The starting design was a nanobody whose three binding loops sat against an aromatic-rich surface of the ribosomal silencing factor RsfS. All structures and binding effects described here came from computation, not measurement.

Target sequence: MSDAEKLKDAAVAALEDYKAEDIRVLDVRDLTDVTDYMIVSNGTSSLHTRAVARNMVDDLKKLGHRPLNEEGDGESNDWVLVDYGDVIVHVMMKEARDFYDLEKFWGEDMQQLVKAARESQ

Starting nanobody: EVQLLESGGGLVQPGGSLRLSCAASGRTFGIISMAWFRQAPGKERELVSEINSGGSTRYADSVKGRFTISRDNSKNTLYLQMNSLKPEDTAVYYCNALAMENVGLPYYWGQGTLVTVSS

The two are predicted to dock like this:
Amino acid sequence: MSDAEKLKDAAVAALEDYKAEDIRVLDVRDLTDVTDYMIVSNGTSSLHTRAVARNMVDDLKKLGHRPLNEEGDGESNDWVLVDYGDVIVHVMMKEARDFYDLEKFWGEDMQQLVKAARESQ
Amino acid sequence: EVQLLESGGGLVQPGGSLRLSCAASGRTFGIISMAWFRQAPGKERELVSEINSGGSTRYADSVKGRFTISRDNSKNTLYLQMNSLKPEDTAVYYCNALAMENVGLPYYWGQGTLVTVSS
């Protein structure tokens, strides 16, 4: 199991422990060079969303994983991003998750762009 | 790096219409949403409307039914059609883009275009 897969599994376990909802793992290794995995989940409130992300970071620190970057959405304030390099974790309010639809963006939209680029060679 | 340039602002009478444009250039790959914000004198900047990469839209209650956000992907241009304008719509209107980059959720802002609704 790769280091990225171990990190992904640890992040999912932490998100489950802190009751993040609808945890989805997107394997983006064939779509972008940015990261290997993206994890998308939602909290039940703004407070819960931020607490899930903080608690995950604290748990993963005990396992030796420290994030490269942590961001919140200052304008909507209900989207926390934690960047570990090989894994990027999104914890969002449900409304933000539904509106931005990262699963469609990184799934359908990016697959079409990558296919078009390859066919234009 | 994304650059945003607004145009189309001006002076218009109450009840009139105006169309704002925002041309996006640079690294537009990865933009997940674009939006219009406005800031009236003495007030905080507020969201007017937003459109995601898939074309879904949302609006502030104060403009719903009067304003329409749209995007032309072939020209990388965001639009705001403003109808039934009121004096309270007077503000500097800003174009905004949210891009996914591996280091965070960077927001890009235009310089703004002034809309004045006055008789």

Numbering is sequential along each chain, not by an antibody scheme. In CDR1, the binder's Phe29 lay against target Met110 and Leu113. Around CDR2, binder Glu50, Asn52 and Arg58 gathered at target Phe99 and Tyr100. CDR3 reached across the target's strands, meeting Trp79, Leu81 and His90.

The first design was F29D+R58F. Binder Phe29 had touched target Met110 and Leu113, while Arg58 had met target Phe99 and hydrogen-bonded to Tyr100. Built from the starting design, this variant was predicted to be the weaker binder. It could not be placed reliably, perhaps because it gave up both a hydrophobic contact and a hydrogen bond.

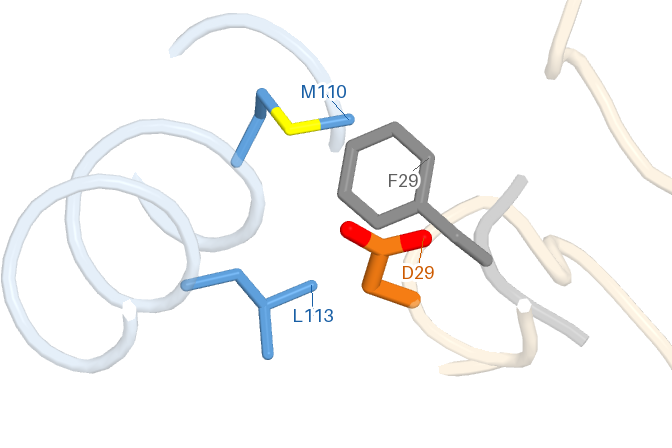
F29D beside target Met110 and Leu113, with the old side chain gray, the new one orange and target residues blue. Dashes in these pictures mark polar contacts in a single prediction; only those that persist from model to model count as bonds in the text.

F29D+N52D+Y107D repeated the Phe29 swap and replaced binder Asn52, which hydrogen-bonded to the backbone of target Phe99, and Tyr107, which rested on target Asp73. Predicted affinity declined sharply, and no clear pose emerged. Added negative charge plausibly suited this acidic target poorly.

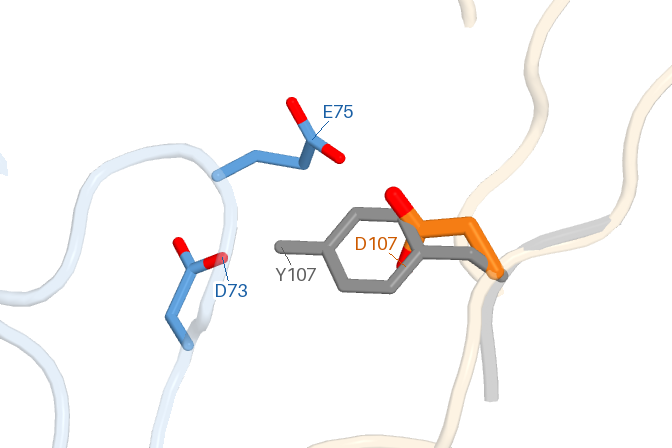
Y107D, overlaid on the earlier pose, near target Asp73 and Glu75.

In I32L+E50L+L105V, binder Ile32 had contacted target Trp79, Tyr100 and Phe105, Glu50 had hydrogen-bonded to target Tyr100, and Leu105 had covered target Trp79 and Leu81. Carrying these swaps, the binder formed a much weaker modelled interaction than the starting design. Its placement was uncertain, though leucine's inability to keep glutamate's hydrogen bond may have contributed.

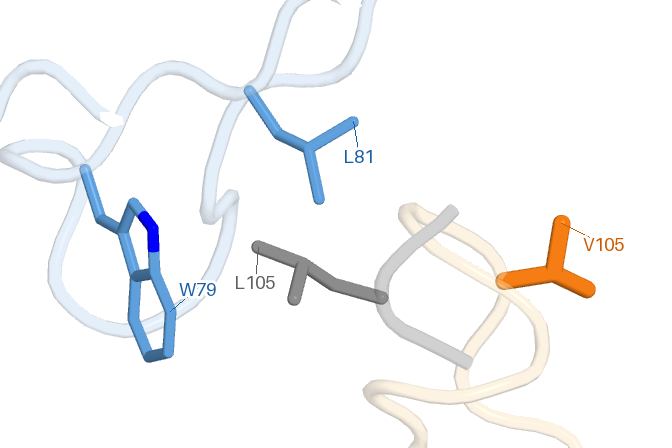
L105V, overlaid on the earlier pose, with target Trp79 and Leu81.

S56K+Y107L changed binder Ser56, which grazed target Phe99, and Tyr107, the neighbor of target Asp73. This variant was computed to be the weaker binder. With no dependable pose, the cause stayed unclear, and the starting sequence remained the working design.

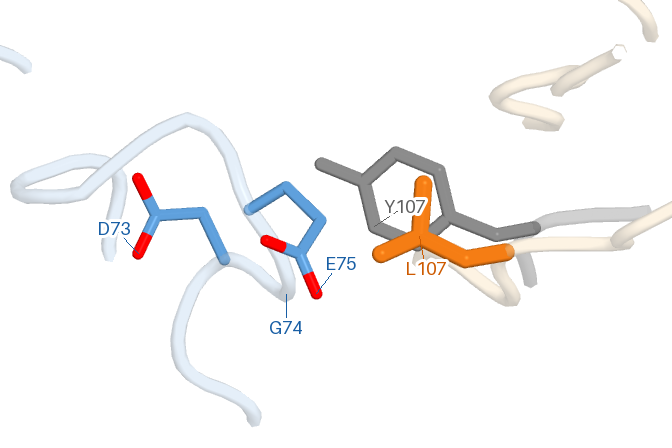
Y107L near target Asp73, Gly74 and Glu75.

Next came G30W+S53R+M100I. Binder Gly30 had brushed target Phe105, Ser53 had leaned on that same ring, and Met100 had touched target Trp79 and His90. Predicted affinity improved, making this the working design.

The new Trp30 lay against target Phe105, Trp106 and Met110. Arg53 kept the contact with target Phe105 and added a salt bridge to Asp109, while Ile100 met target Leu102, Phe105 and Trp106. Binder Phe29 also reached target Phe105. Fuller hydrophobic coverage and a matched charge probably helped, though no swap could be credited alone.

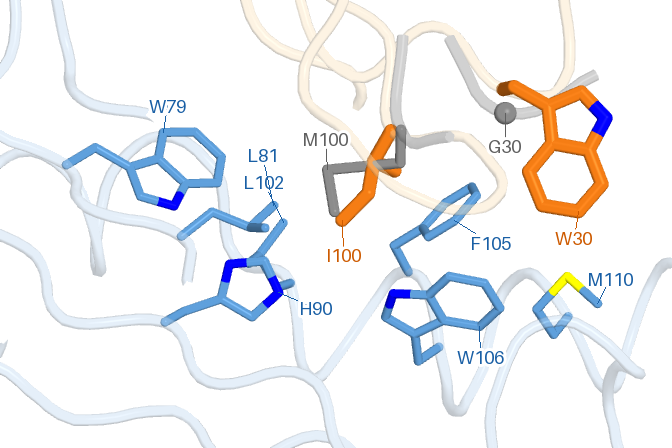
M100I and G30W among target Trp79, His90, Leu102, Phe105, Trp106 and Met110.

L98Y+L105Y replaced binder Leu98, which touched target Tyr100, and Leu105, which lay on target Trp79 and Leu81 and made a backbone hydrogen bond to Glu71. The modelled interaction was weaker than the working design's. Tyr98 added target Trp79 and Tyr105 added target His90, but the backbone bond disappeared. Binder Ile100 also lost target Leu102, and Val103 lost target Asp83, suggesting that this pairing shifted the loop at a cost.

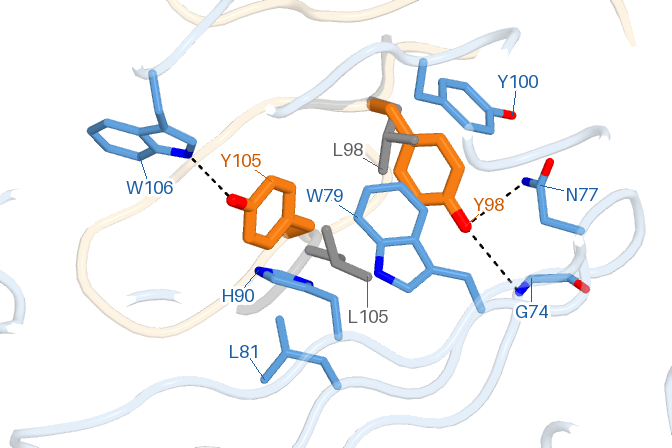
L105Y and L98Y with target Trp79, Leu81, His90 and Tyr100.

N52I+R58V put branched hydrocarbons where binder Asn52 and Arg58 had hydrogen-bonded to target Phe99 and Tyr100. The variant was predicted to bind far more weakly than the working design and had no trustworthy pose. Neither new side chain could form those bonds, a likely source of the loss.

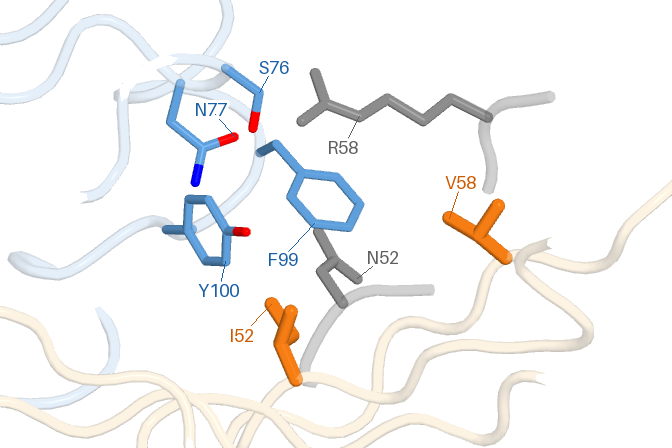
N52I and R58V near target Phe99 and Tyr100.

In S33T+R53V+N102Q, binder Ser33 had touched target Tyr100, Arg53 had paired with target Asp109, and Asn102 had met target Val34. Computed affinity fell steeply. The binding geometry was unresolved, leaving removal of the salt bridge as one possible cause.

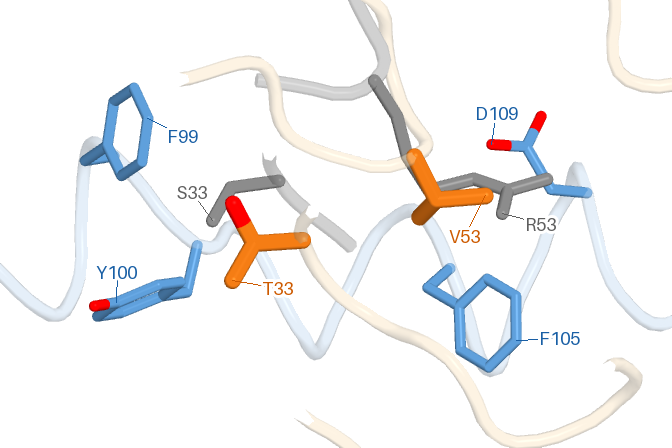
R53V and S33T with target Tyr100, Phe105 and Asp109.

S33V+L98A+Y107N altered binder Ser33 and Leu98, both against target Tyr100, and Tyr107, by then against target Glu75. With these swaps, the predicted interaction was far weaker than the working design's. No convincing pose appeared, but shrinking residue 98 may have left the target's Tyr100 less well covered.

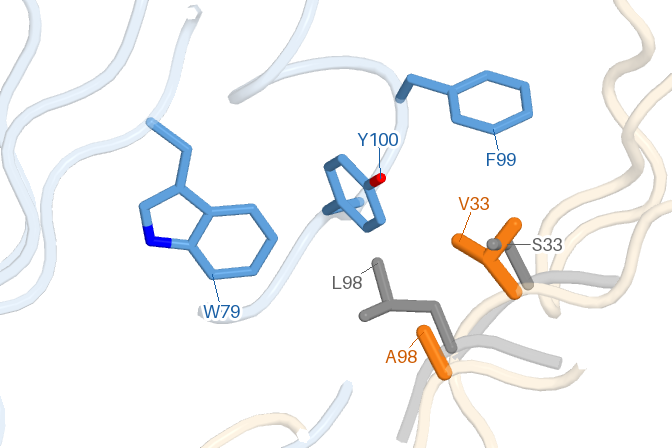
S33V and L98A beside target Trp79, Phe99 and Tyr100.

S33Y+N52F+R53I changed the binder's serine beside target Tyr100, its asparagine bonded to target Phe99, and its arginine paired with target Asp109. This variant was modelled as a much weaker binder, with no settled placement. Crowding by the new rings and lost polar bonds were both plausible reasons.

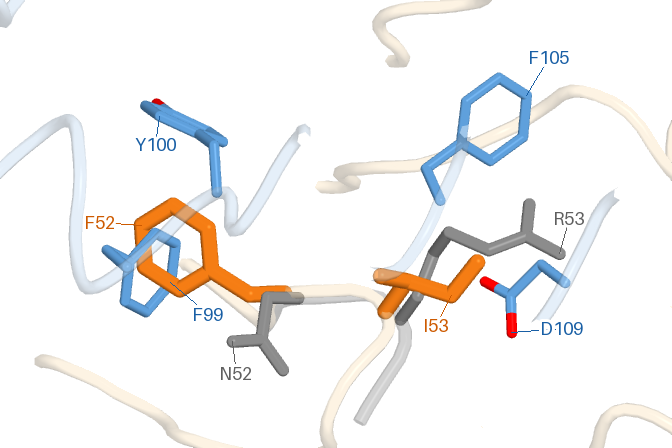
R53I and N52F, overlaid on the earlier pose, with target Phe99, Tyr100, Phe105 and Asp109.

N52D+R53I+R58F swapped the binder residues that bonded to target Phe99, Asp109 and Tyr100, respectively. Predicted affinity dropped heavily. The pose was uncertain, but trading away arginines while adding an aspartate probably worsened both hydrogen bonding and the charge match.

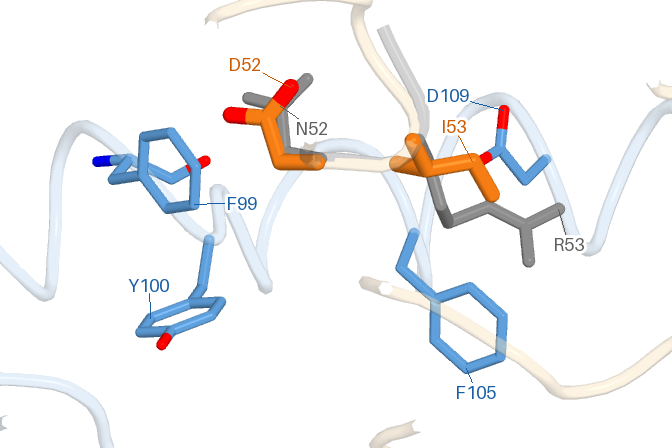
R53I and N52D, overlaid on the earlier pose, near target Phe99, Tyr100, Phe105 and Asp109.

L98Y+G104Y replaced binder Leu98, against target Tyr100, and Gly104, which only skimmed target Glu71. Carrying the pair, the binder formed a far stronger predicted interaction, and this became the working design.

Tyr104 nestled among target Asn69, Glu71, Leu81 and Asp83, hydrogen-bonding to Asn69 and Asp83. Tyr98 touched target Trp79 and Tyr100, and binder Val103 traded target Asp83 for Val34, Thr35 and Ile88. Binder Trp30 and Ile100 lost target Trp106 and Leu102, respectively. Tyrosine at 104 seemed well suited to this mixed patch, offering a ring for packing and a hydroxyl for polar partners, although its effect was not isolated.

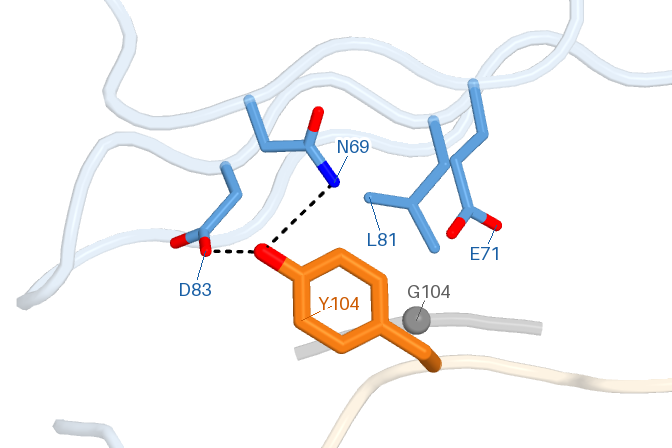
G104Y among target Asn69, Glu71, Leu81 and Asp83.

In F29S+V103P+L105Y, binder Phe29 had spanned target Phe105, Asp109, Met110 and Leu113. Val103 had met target Val34, Thr35 and Ile88, and Leu105 had touched target Trp79. The variant was predicted to be the weaker binder by a wide margin. Ser29 scarcely reached the target, Pro103 lost target Thr35, and binder Tyr104 lost its bond to target Asn69. These losses apparently outweighed Tyr105's contacts with target Trp79, Leu81, His90 and Leu102 and its hydrogen bond to Trp106.

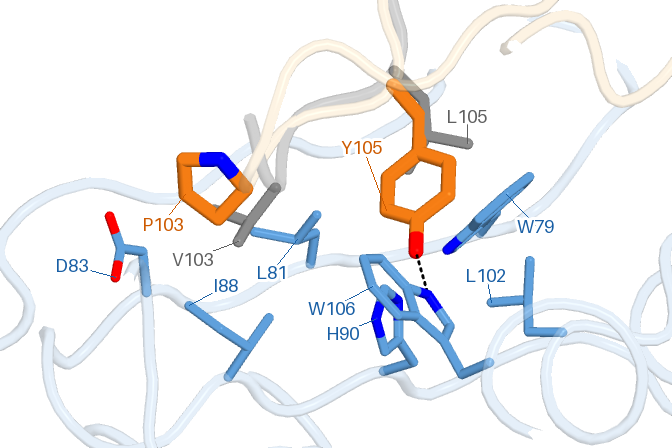
L105Y and V103P with target Trp79, Leu81, Ile88, His90, Leu102 and Trp106.

F29S+V103P made the same swaps at the binder's contacts with the target's Leu113 and Val34 patches, but kept Leu105. Computed affinity again fell far below the working design's, this time without a reliable pose. The pair was therefore damaging without L105Y, perhaps through lost aromatic packing, proline's constraint on the loop, or both.

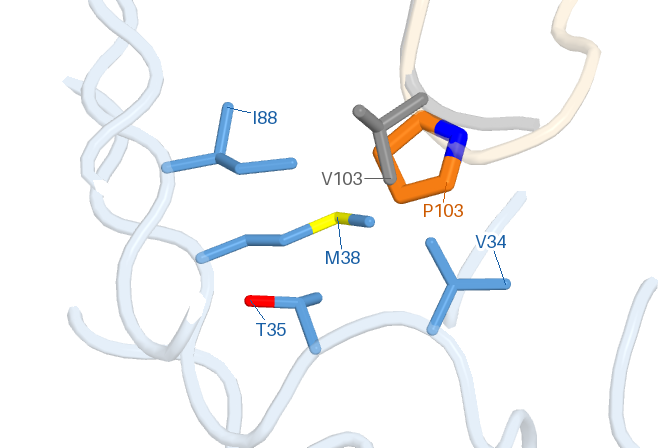
V103P near target Val34, Thr35, Met38 and Ile88.

E50V+I51M changed binder Glu50, which touched target Phe99 and hydrogen-bonded to Tyr100, and Ile51, which hardly reached target Phe99. The modelled interaction was much weaker than the working design's, and its geometry was unclear. As with the earlier leucine at 50, a missing hydrogen bond was a reasonable suspect.

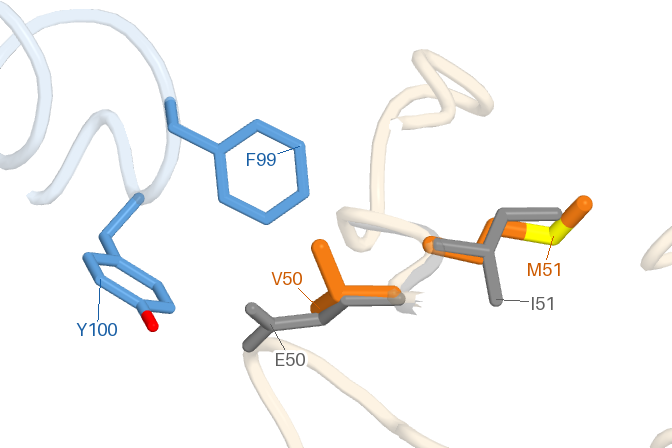
E50V and I51M, overlaid on the earlier pose, beside target Phe99 and Tyr100.

Y98R+Y104W replaced binder Tyr98, against target Trp79 and Tyr100, and Tyr104, bonded to target Asn69 and Asp83. This variant was predicted to bind less well than the working design. Arg98 retained only target Trp79, and Trp104 only target Glu71. Binder Ile32 and Val103 also lost target Phe105 and Thr35, respectively. A larger ring apparently could not reproduce tyrosine's fit and hydrogen bonding at 104.

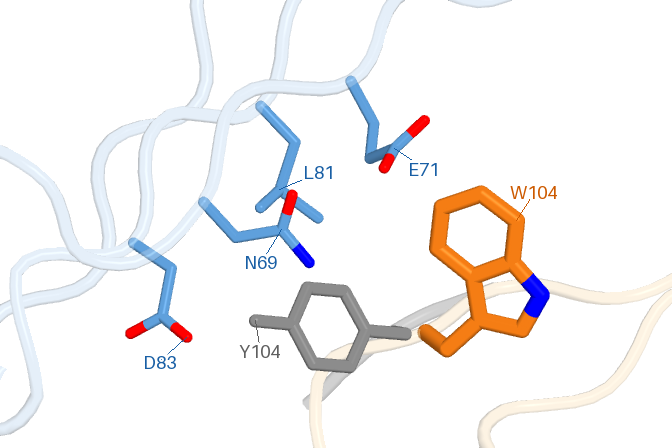
Y104W with target Asn69, Glu71, Leu81 and Asp83.

In N102G+L105Y, binder Asn102 had rested on target Val34, and Leu105 on target Trp79. Predicted affinity improved, and both swaps joined the working design.

Gly102 made little contact, while Tyr105 lay against target Trp79, Leu81, His90 and Leu102 and hydrogen-bonded to Trp106. That broader reach probably helped, and glycine may have eased the loop into place. L105Y had also appeared in designs that lost ground, so its value seemed to depend on the accompanying residues.

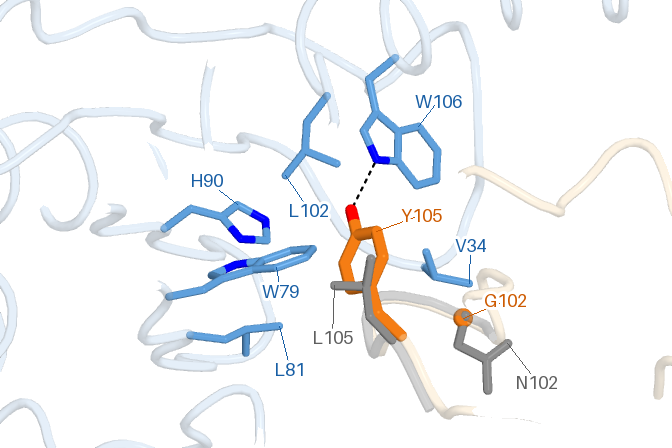
L105Y and N102G among target Val34, Trp79, Leu81, His90, Leu102 and Trp106.

W30G+Y98L restored the original residues where binder Trp30 touched target Phe105 and Met110 and Tyr98 touched target Trp79 and Tyr100. The computed interaction was weaker than the working design's. Leu98 kept those partners, but Gly30 merely brushed target Phe105, and binder Tyr104 lost target Asn69 and Glu71. Gains elsewhere, including a hydrogen bond from binder Tyr105 to target His90, apparently did not compensate.

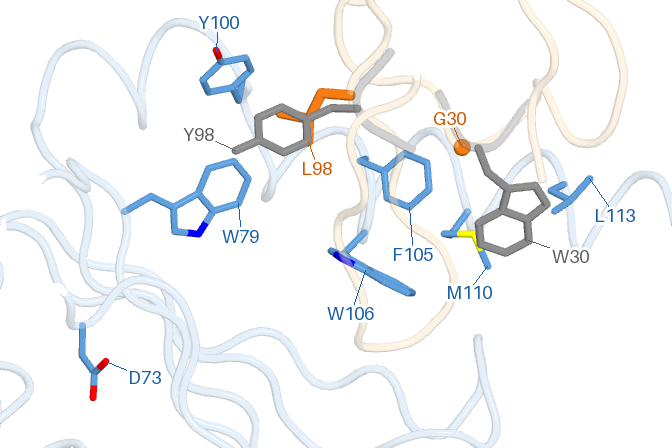
Y98L and W30G with target Trp79, Tyr100, Phe105 and Met110.

N52F+Y98L changed binder Asn52, bonded to the backbone of target Phe99, and Tyr98, against target Trp79 and Tyr100. The variant was predicted to be a far weaker binder than the working design. Phe52 touched target Phe99 and Tyr100 without the hydrogen bond, and Leu98 kept only Tyr100. Binder Ile32, Ser33 and Glu50 lost target Trp79, Tyr100 and Phe99, respectively, suggesting that the bulky ring at 52 disturbed its neighbors.

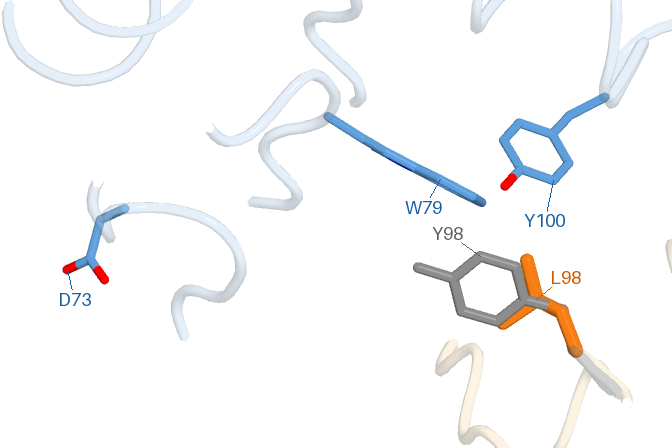
Y98L near target Asp73, Trp79 and Tyr100.

The best design overall carried G30W+S53R+L98Y+M100I+N102G+G104Y+L105Y. It had a confidently modelled interface and was predicted to bind far more strongly than the start.

Final nanobody: EVQLLESGGGLVQPGGSLRLSCAASGRTFWIISMAWFRQAPGKERELVSEINRGGSTRYADSVKGRFTISRDNSKNTLYLQMNSLKPEDTAVYYCNAYAIEGVYYPYYWGQGTLVTVSS

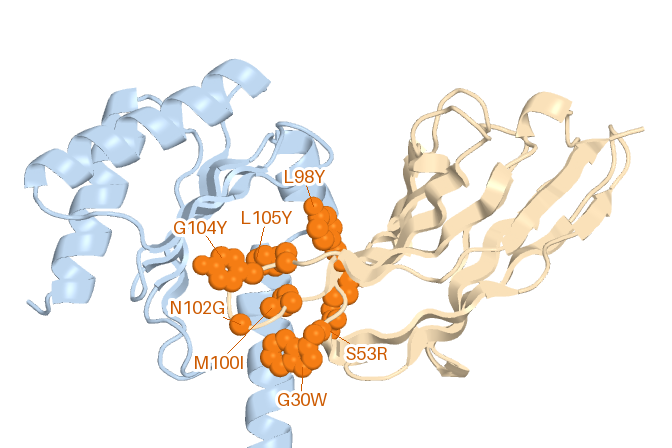
The final complex, with the target pale blue, the binder pale orange and side chains that differ from the start as orange spheres.

Against RsfS, the predictions favored broad hydrophobic coverage supported by well-placed polar bonds. On the target's helical patch around Phe105, that meant aromatics at binder positions 29 and 30, isoleucines at 32 and 100, and an arginine at 53 to pair with target Asp109. In CDR3, they favored tyrosine at 98 against target Trp79 and Tyr100, at 104 to bond with target Asn69 and Asp83, and at 105 to reach target Trp106, alongside the binder's Gly102 and Val103.

Around target Phe99 and Tyr100, they favored keeping the binder's small Ser33 and hydrogen-bonding Glu50, Asn52 and Arg58. Because swaps came in groups, these preferences are inferences, but the predictions argued against making that polar cluster hydrophobic, removing Phe29 or Arg53, adding aspartates at the interface, or exchanging the tyrosines at 98 and 104 for arginine and tryptophan.